Changes to a nanobody designed against archaeal Gar1

The target was Gar1, a component of the archaeal H/ACA RNA-protein complex, with the sequence: MNSHKRIRLLGAIQEIAFDGKYVVRATFAPNIGMSVLDNRKRVIGRVKRVFGPVNTPFVSIEPVDNYRLPDVVGKQVYVEGVDEHAKTKRRNG

The starting nanobody, numbered sequentially along its chain, was: QVQLVESGGGLVQAGGSLRLSCVVSGSVTVVLRAGWYRQAPGKQRELVAAILLIRGTKYVDSVKGRFTISKDNAKKTVYLQMNSLKPEDTADYFCNLALYSNPDDGVWGQGTQVTVSS

Folding the sequences together gives this model.
């Protein structure tokens, strides 16, 4: 059953790391395994790790394919998750 | 295992240029800091230039405007372009990566010697 899906801006890709993962400077800490989308709502990867400063964490994203485009740096990406807000509005991430 | 191999050092006259390369091999994760350090005989190792994931680039004052650090993550290479070299730049130059998996001292190369003659 599809629950309400929420798409939230994660941040901009700062670089493609040496292992090919995307590194995003984020405004919040997403859950591991969340789908990551581009601005056309295509799934481009999944959240692998979250690390760094508490207020502006870095997020490492495992890409869904072997292709890494140098021109992705600077692009905004989004996370998609099950929207538990359909049950409550007090959750603050 | 991560390994770093520096190259590009040598003998150069004052005013000349050199480009150092640091080739990274092995399983490299997220790089927190990529940097070049130098050590002249009888002196402590000092930072020359670094690229920091959090803050961008940093340089020691004595090389600002003359040296440029860069990296090419696709080629797993860190560079130091050294222009307007002075005899005081004579040192052994070392590449260092601070990794997410080993953030403290990180991984060091064996160094490449730069000698600047008058």
């Amino acid at each position: 059953m599809n629950s309400h899906k929420r798409i939230r801006l994660l941040g901009a890709i700062q670089e493609i790391a040496f292992d090919g993962k995307y590194v995003v400077r984020a405004t919040f800490a997403p859950n591991i395994g969340m789908s990551v989308l581009d601005n056309r709502k295509r799934v481009i990867g999944r959240v692998k790790r979250v690390f760094g400063p508490v207020n502006t964490p870095f997020v490492s994203i495992e890409p869904v394919d072997n292709y890494r485009l140098p021109d992705v740096v600077g692009k905004q990406v989004y996370v998609e998750g099950v929207d538990e807000h359909a049950k409550t509005k007090r959750r603050n991430g | 295992q991560v390994q770093l191999v520096e190259s590009g050092g040598g003998l150069v006259q004052a005013g000349g240029s050199l480009r150092l390369s640091c080739v990274v091999s092995g399983s490299v994760t997220v790089v927190l800091r990529a940097g070049w350090y130098r050590q002249a005989p009888g002196k402590q190792r000092e930072l020359v230039a670094a690229i920091l994931l959090i803050r961008g680039t940093k340089y020691v004052d004595s090389v600002k405007g003359r040296f440029t650090i860069s990296k090419d993550n696709a080629k797993k290479t860190v560079y130091l372009q050294m222009n307007s070299l002075k005899p005081e730049d004579t040192a052994d130059y070392f590449c260092n990566l601070a990794l997410y998996s080993n953030p403290d001292d990180g991984v060091w190369g064996q160094g490449t010697q730069v000698t600047v003659s008058s």

All structures and shifts in binding described here were predicted by a computer model, not measured.

Round 1 changed V to I at position 30 in CDR1 and I to A at position 54 in CDR2, which was predicted to improve binding. Binder I30 kept valine's contact with target F51. The smaller A54 left target P53, stayed against F58 and gained a backbone hydrogen bond to R25, perhaps because the loop could settle closer. Either change could have been responsible, and both entered the baseline, the best design so far.

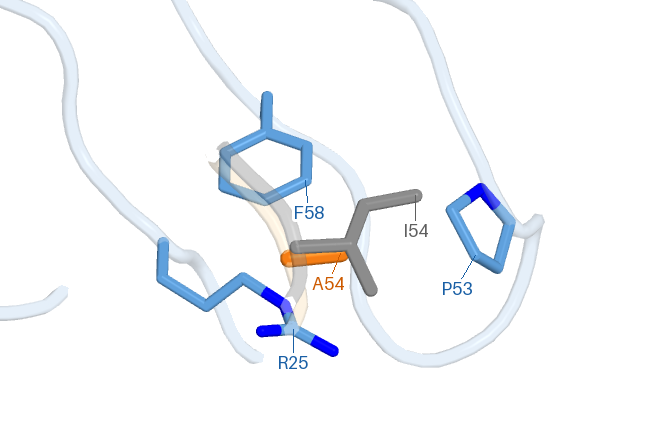
I to A at position 54 beside target R25, P53 and F58, with the old side chain gray, the new one orange and the target blue. Throughout, dashed lines are the polar contacts of just the one model drawn; the text goes by what most predictions agree on, which may be fewer bonds.

Round 2 changed L to F at position 53 and R to F at position 55, both in CDR2. Binding was predicted to diminish sharply. Binder L53 had touched target E15, V23, F51 and F58 while its backbone hydrogen-bonded to Q14, whereas R55 had no stable contact. The variant could not be placed reliably, leaving the cause uncertain.

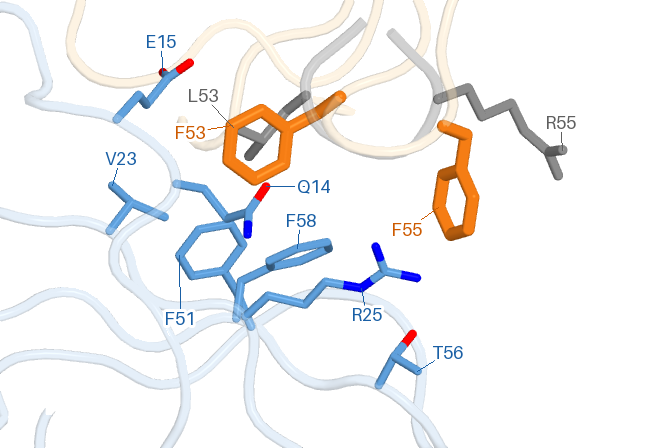
L to F at 53 and R to F at 55, with target Q14, E15, V23, R25, F51, T56 and F58.

Round 3 combined T to S at position 29 in CDR1 with L to F at position 53, and was predicted to impair binding. Binder T29 had only grazed target F18 and D19, while serine hydrogen-bonded to D19. Binder F53 kept leucine's four neighbours but lost the bond to Q14, and A54 lost its bond to R25. The bulkier ring may have displaced the CDR2 backbone.

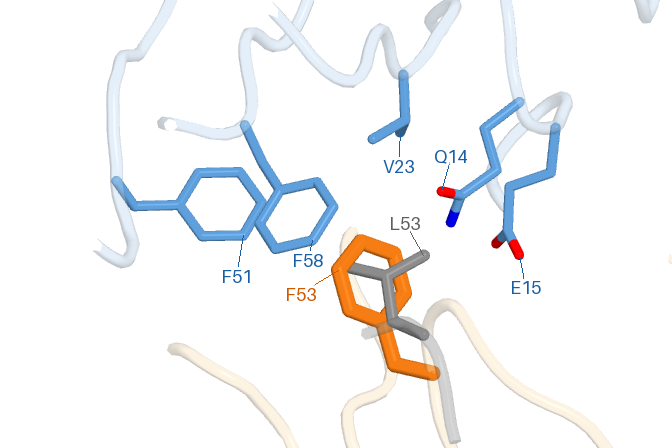
L to F at 53 among target Q14, E15, V23, F51 and F58.

In round 4, V to H at position 31 and L to R at position 53 were predicted to diminish binding greatly. No dependable arrangement emerged. Binder V31 had rested on target F18, so both changes put polar groups against aromatic surfaces, which probably favor nonpolar partners.

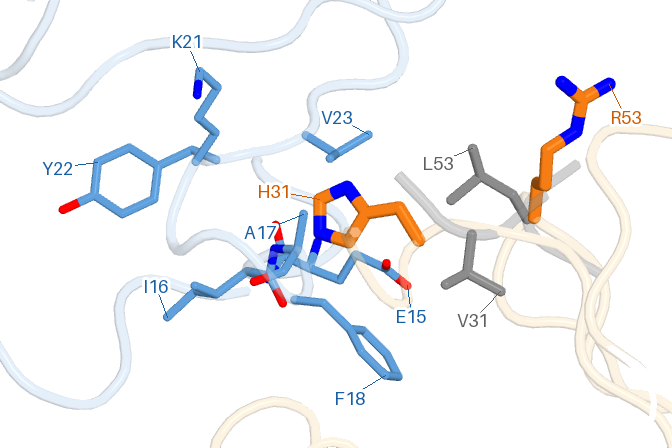
L to R at 53 and V to H at 31, overlaid on the earlier pose, with target E15, I16, A17, F18, K21, Y22 and V23.

Round 5 changed I to M at position 30 and A to E at position 54, and was predicted to impair binding severely. The binder's placement became uncertain. Flexible methionine may have fitted target F51 less well than isoleucine, or charged glutamate may have been unwelcome beside target F58.

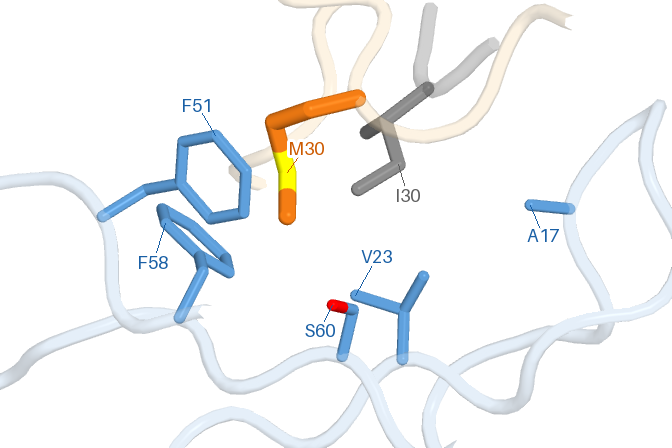
I to M at 30 near target A17, V23, F51, F58 and S60.

Round 6 brought I to L at position 30 and A to I at position 54. The pair was predicted to diminish binding heavily and gave no trustworthy pose. The starting binder had accommodated I54, so suspicion fell on L30, whose branch lies farther from the backbone and might meet target F51 differently.

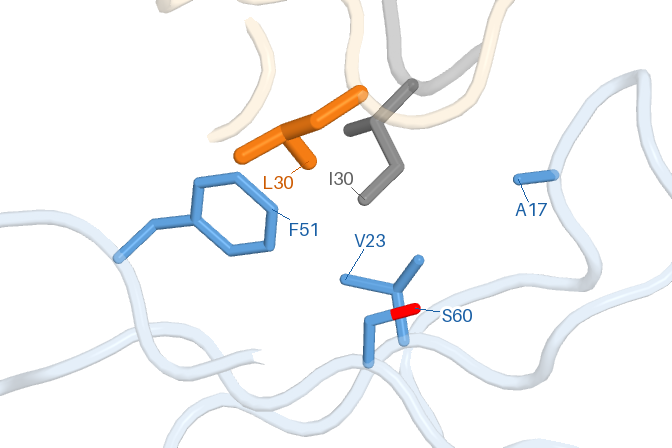
I to L at 30 near target A17, V23, F51 and S60.

With T to Y at position 29 and I to Q at position 30, round 7 was predicted to impair binding. Its contacts could not be established. A large ring had replaced a small residue beside target D19, and a polar amide had replaced the hydrocarbon against target F51; either might have fitted poorly.

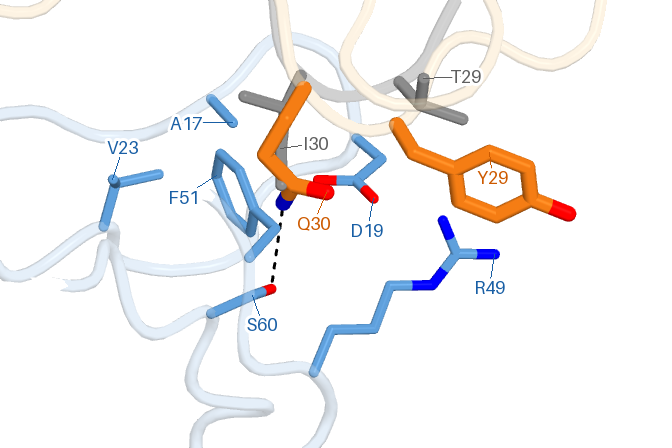
I to Q at 30 and T to Y at 29, with target A17, D19, V23, R49, F51 and S60.

Round 8 changed V to T at position 28 in CDR1 and A to L at position 54, and was predicted to diminish binding substantially. No convincing complex formed. Threonine resembles valine in shape but would bring a hydroxyl to target F18, while leucine might crowd target F58.

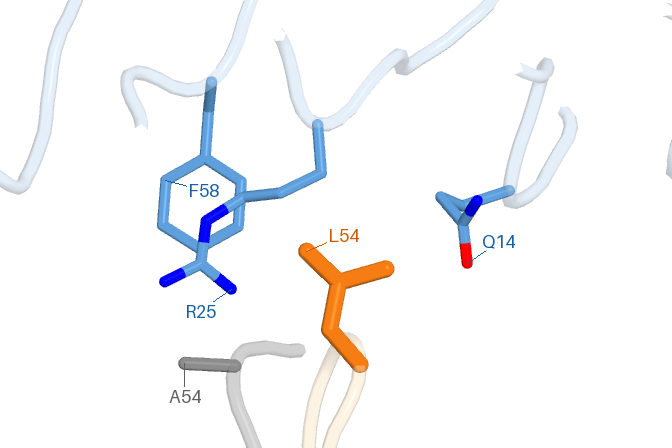
A to L at 54 beside target Q14, R25 and F58.

In round 9, T to W at position 29 and I to V at position 30 were predicted to impair binding. Tryptophan reached target D19 and R49, and valine still touched F51. The contacts did not explain the decline, although the reversal at position 30 may have surrendered some of the first round's gain.

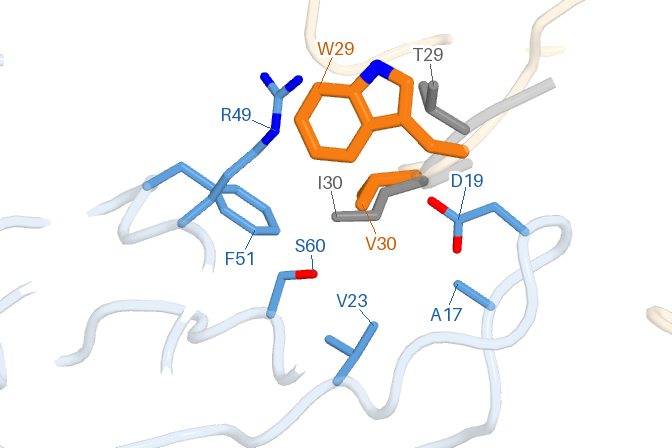
T to W at 29 and I to V at 30, with target A17, D19, V23, R49, F51 and S60.

Round 10 paired T to S at position 29 with R to F at position 55, and was predicted to boost binding greatly. Where threonine had made glancing contact, binder S29 hydrogen-bonded to target D19 and formed a backbone-to-backbone bond with F18. Its small size may have let CDR1 approach more closely. Binder F55 had no stable contact, though an indirect contribution remained possible, and A54's bond to target R25 disappeared, suggesting it was dispensable. Both changes joined the baseline. Since each had fared poorly alongside F53, that residue became the likely liability in rounds 2 and 3.

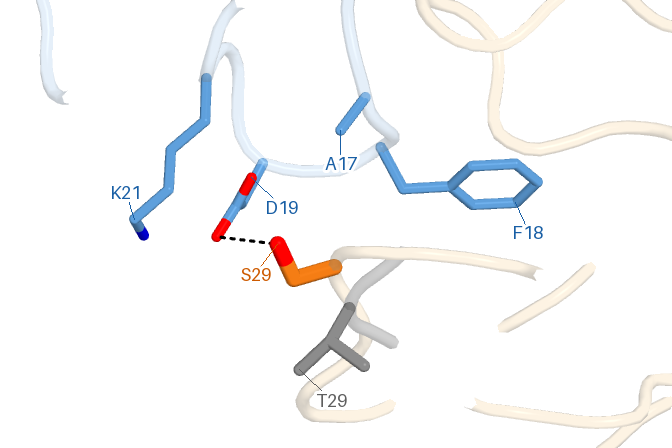
T to S at 29 beside target A17, F18, D19 and K21.

Round 11 changed L to F at position 53 and T to I at position 57 in CDR2. This was predicted to impair binding markedly, and the pose was unresolved. Binder T57 had no lasting contact to lose, which pointed again to disruption of leucine's fit against target V23, F51 and F58.

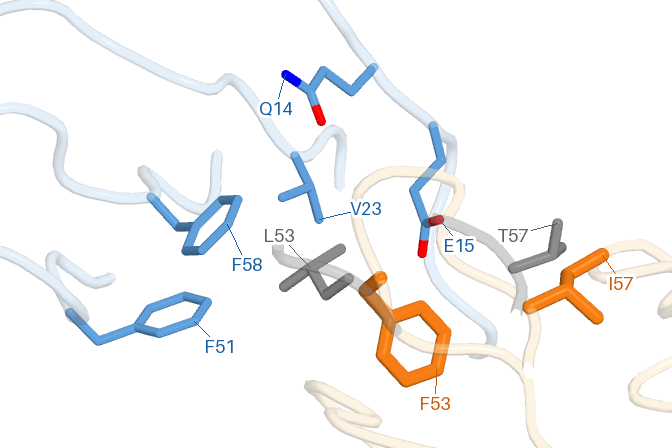
L to F at 53 and T to I at 57, with target Q14, E15, V23, F51 and F58.

In round 12, L to F at position 53 and S to T at position 101 in CDR3 were predicted to diminish binding steeply. The binder again lacked a reliable position. Its S101 had not consistently touched the target, so the ring at position 53 was the more plausible cause.

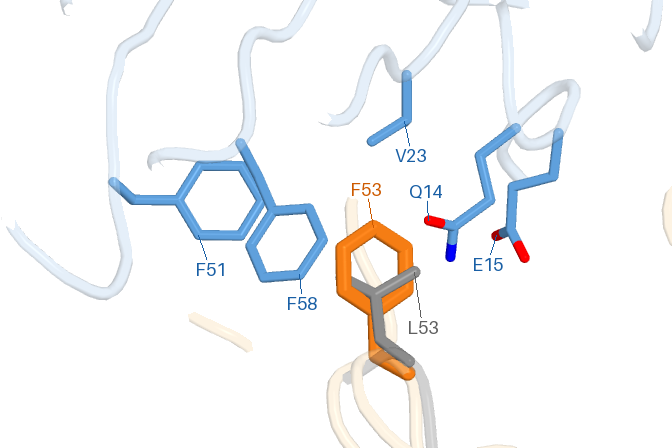
L to F at 53 with target Q14, E15, V23, F51 and F58.

Round 13 made two CDR1 changes, S to D at position 29 and L to H at position 32, and was predicted to impair binding strongly. Aspartate formed a salt bridge with target R49 but gave up serine's bonds to F18 and D19, possibly repelled by the like charge of D19. Histidine lost leucine's light contact with target F51. The new ion pair apparently could not offset these losses.

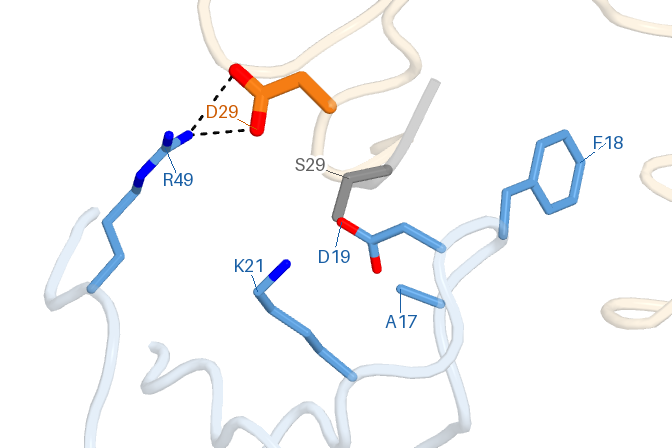
S to D at 29 with target A17, F18, D19, K21 and R49.

Round 14 changed T to I at position 57 and Y to L at position 100 in CDR3, which was predicted to improve binding. Leucine lay against target R49 and F51 just as tyrosine had, showing that a ring was not needed for that contact. Position 57 still had no stable partner. The contacts left the gain unexplained, and both changes were carried into the baseline.

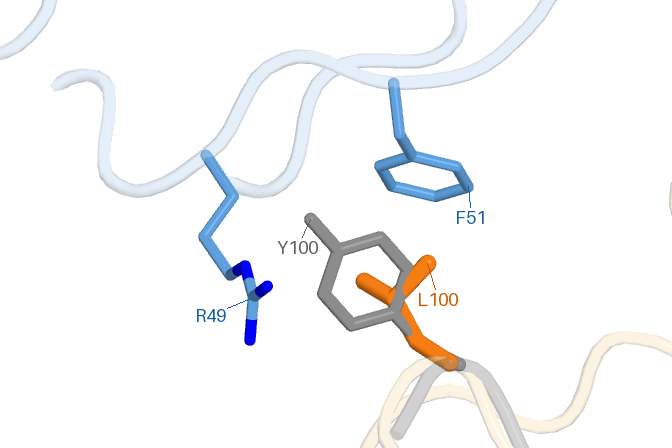
Y to L at 100 beside target R49 and F51.

Round 15, with S to L at position 29 and L to S at position 53, was predicted to diminish binding considerably. No credible pose was found. The exchange removed both the hydroxyl suited to target D19 and the hydrocarbon that had covered target V23, F51 and F58.

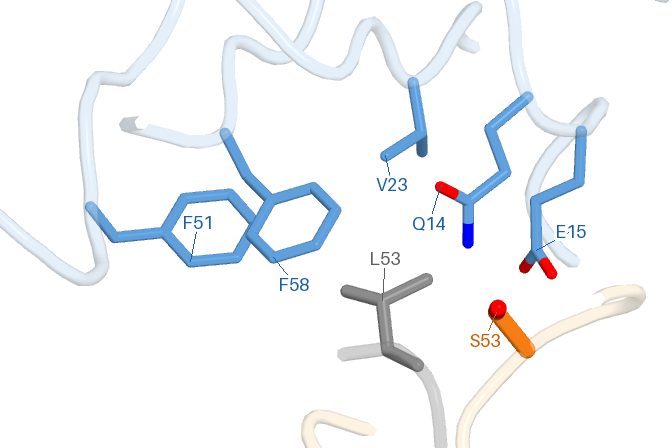
L to S at 53, overlaid on the earlier pose, with target Q14, E15, V23, F51 and F58.

Round 16 changed L to T at position 53 and L to I at position 100. Binding was predicted to be greatly impaired. Threonine kept the backbone bond to target Q14 and the contact with F58, but seemed too short to reach E15, V23 and F51. Binder I100 retained leucine's partners. Elsewhere, hydrogen bonds from binder S29 to target D19 and from framework N73 to target E15 were lost, suggesting a wider loosening.

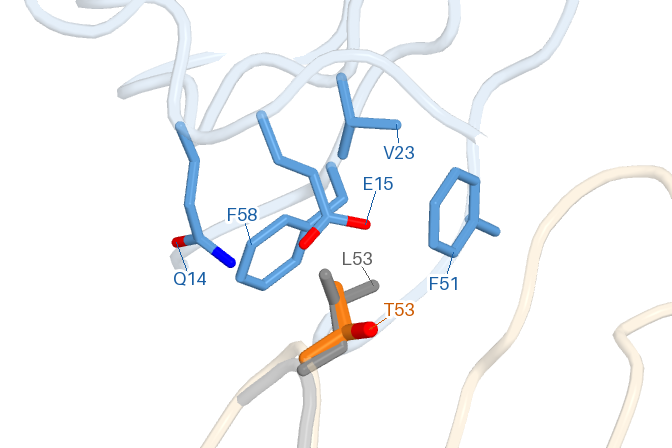
L to T at 53 among target Q14, E15, V23, F51 and F58.

In round 17, L to M at position 32 and L to Y at position 53 were predicted to diminish binding sharply. Methionine preserved contact with target F51. Tyrosine kept leucine's neighbours and hydrogen-bonded to target E15 but, like phenylalanine, lost the backbone bond to Q14, again implying that a ring was too bulky here.

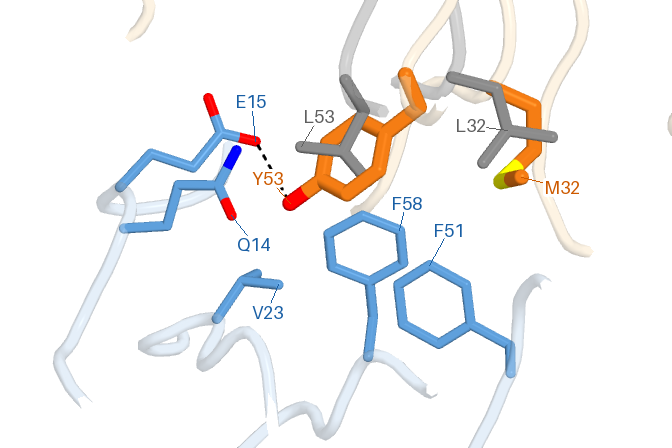
L to Y at 53 and L to M at 32, with target Q14, E15, V23, F51 and F58.

Round 18 combined S to L at position 29 with L to Q at position 53, and was predicted to impair binding severely. The complex could not be modelled with confidence. Leucine could not replace serine's side-chain bond to target D19, and glutamine was probably too polar for the patch around target V23, F51 and F58.

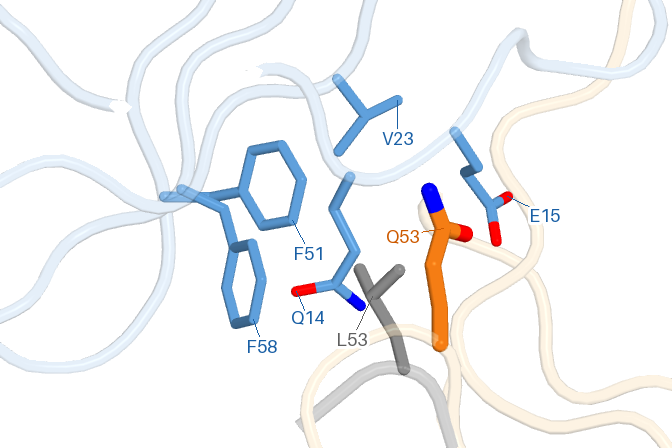
L to Q at 53, overlaid on the earlier pose, with target Q14, E15, V23, F51 and F58.

The best design overall came from round 14 and differed from the start by S29, I30, A54, F55, I57 and L100. It had a confidently modelled interface and was predicted to bind far better than the starting nanobody. Its sequence was: QVQLVESGGGLVQAGGSLRLSCVVSGSVSIVLRAGWYRQAPGKQRELVAAILLAFGIKYVDSVKGRFTISKDNAKKTVYLQMNSLKPEDTADYFCNLALLSNPDDGVWGQGTQVTVSS

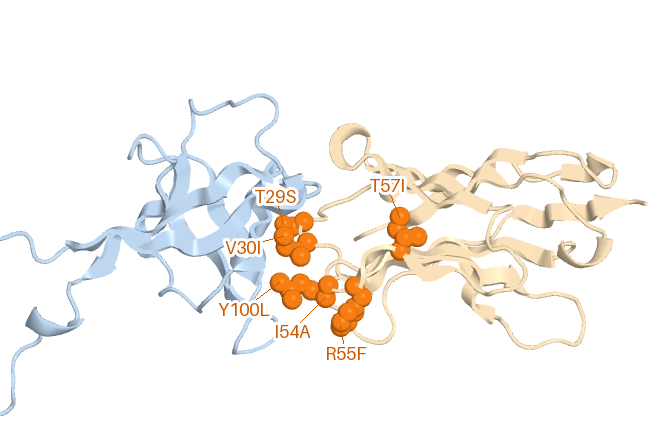
The whole final complex, with the target pale blue, the binder pale orange and the side chains that differ from the start as orange spheres.

The predictions favored nonpolar coverage of the target's exposed phenylalanines, edged by hydrogen bonds. Target F18 was met by binder V24, V28, V31, N73 and K76, target F51 by I30, L32, L53 and L100, and target F58 by L53 and A54. Around these, binder S29 bonded to target F18 and D19, the L53 backbone to Q14, and N73 to E15 and the I16 backbone, while K71 formed a salt bridge with E15.

Although changes always came in pairs, the clearest preference was for leucine at binder position 53, where every aromatic, polar or charged replacement accompanied a predicted loss. The predictions also favored a small hydroxyl side chain at 29, isoleucine at 30, alanine at 54 and leucine at 100; F55 and I57 were retained without an evident interface role. They argued against bulk or negative charge at 29, polar groups facing the phenylalanines, and new side-chain contacts gained at the expense of the backbone bonds to target Q14 and F18.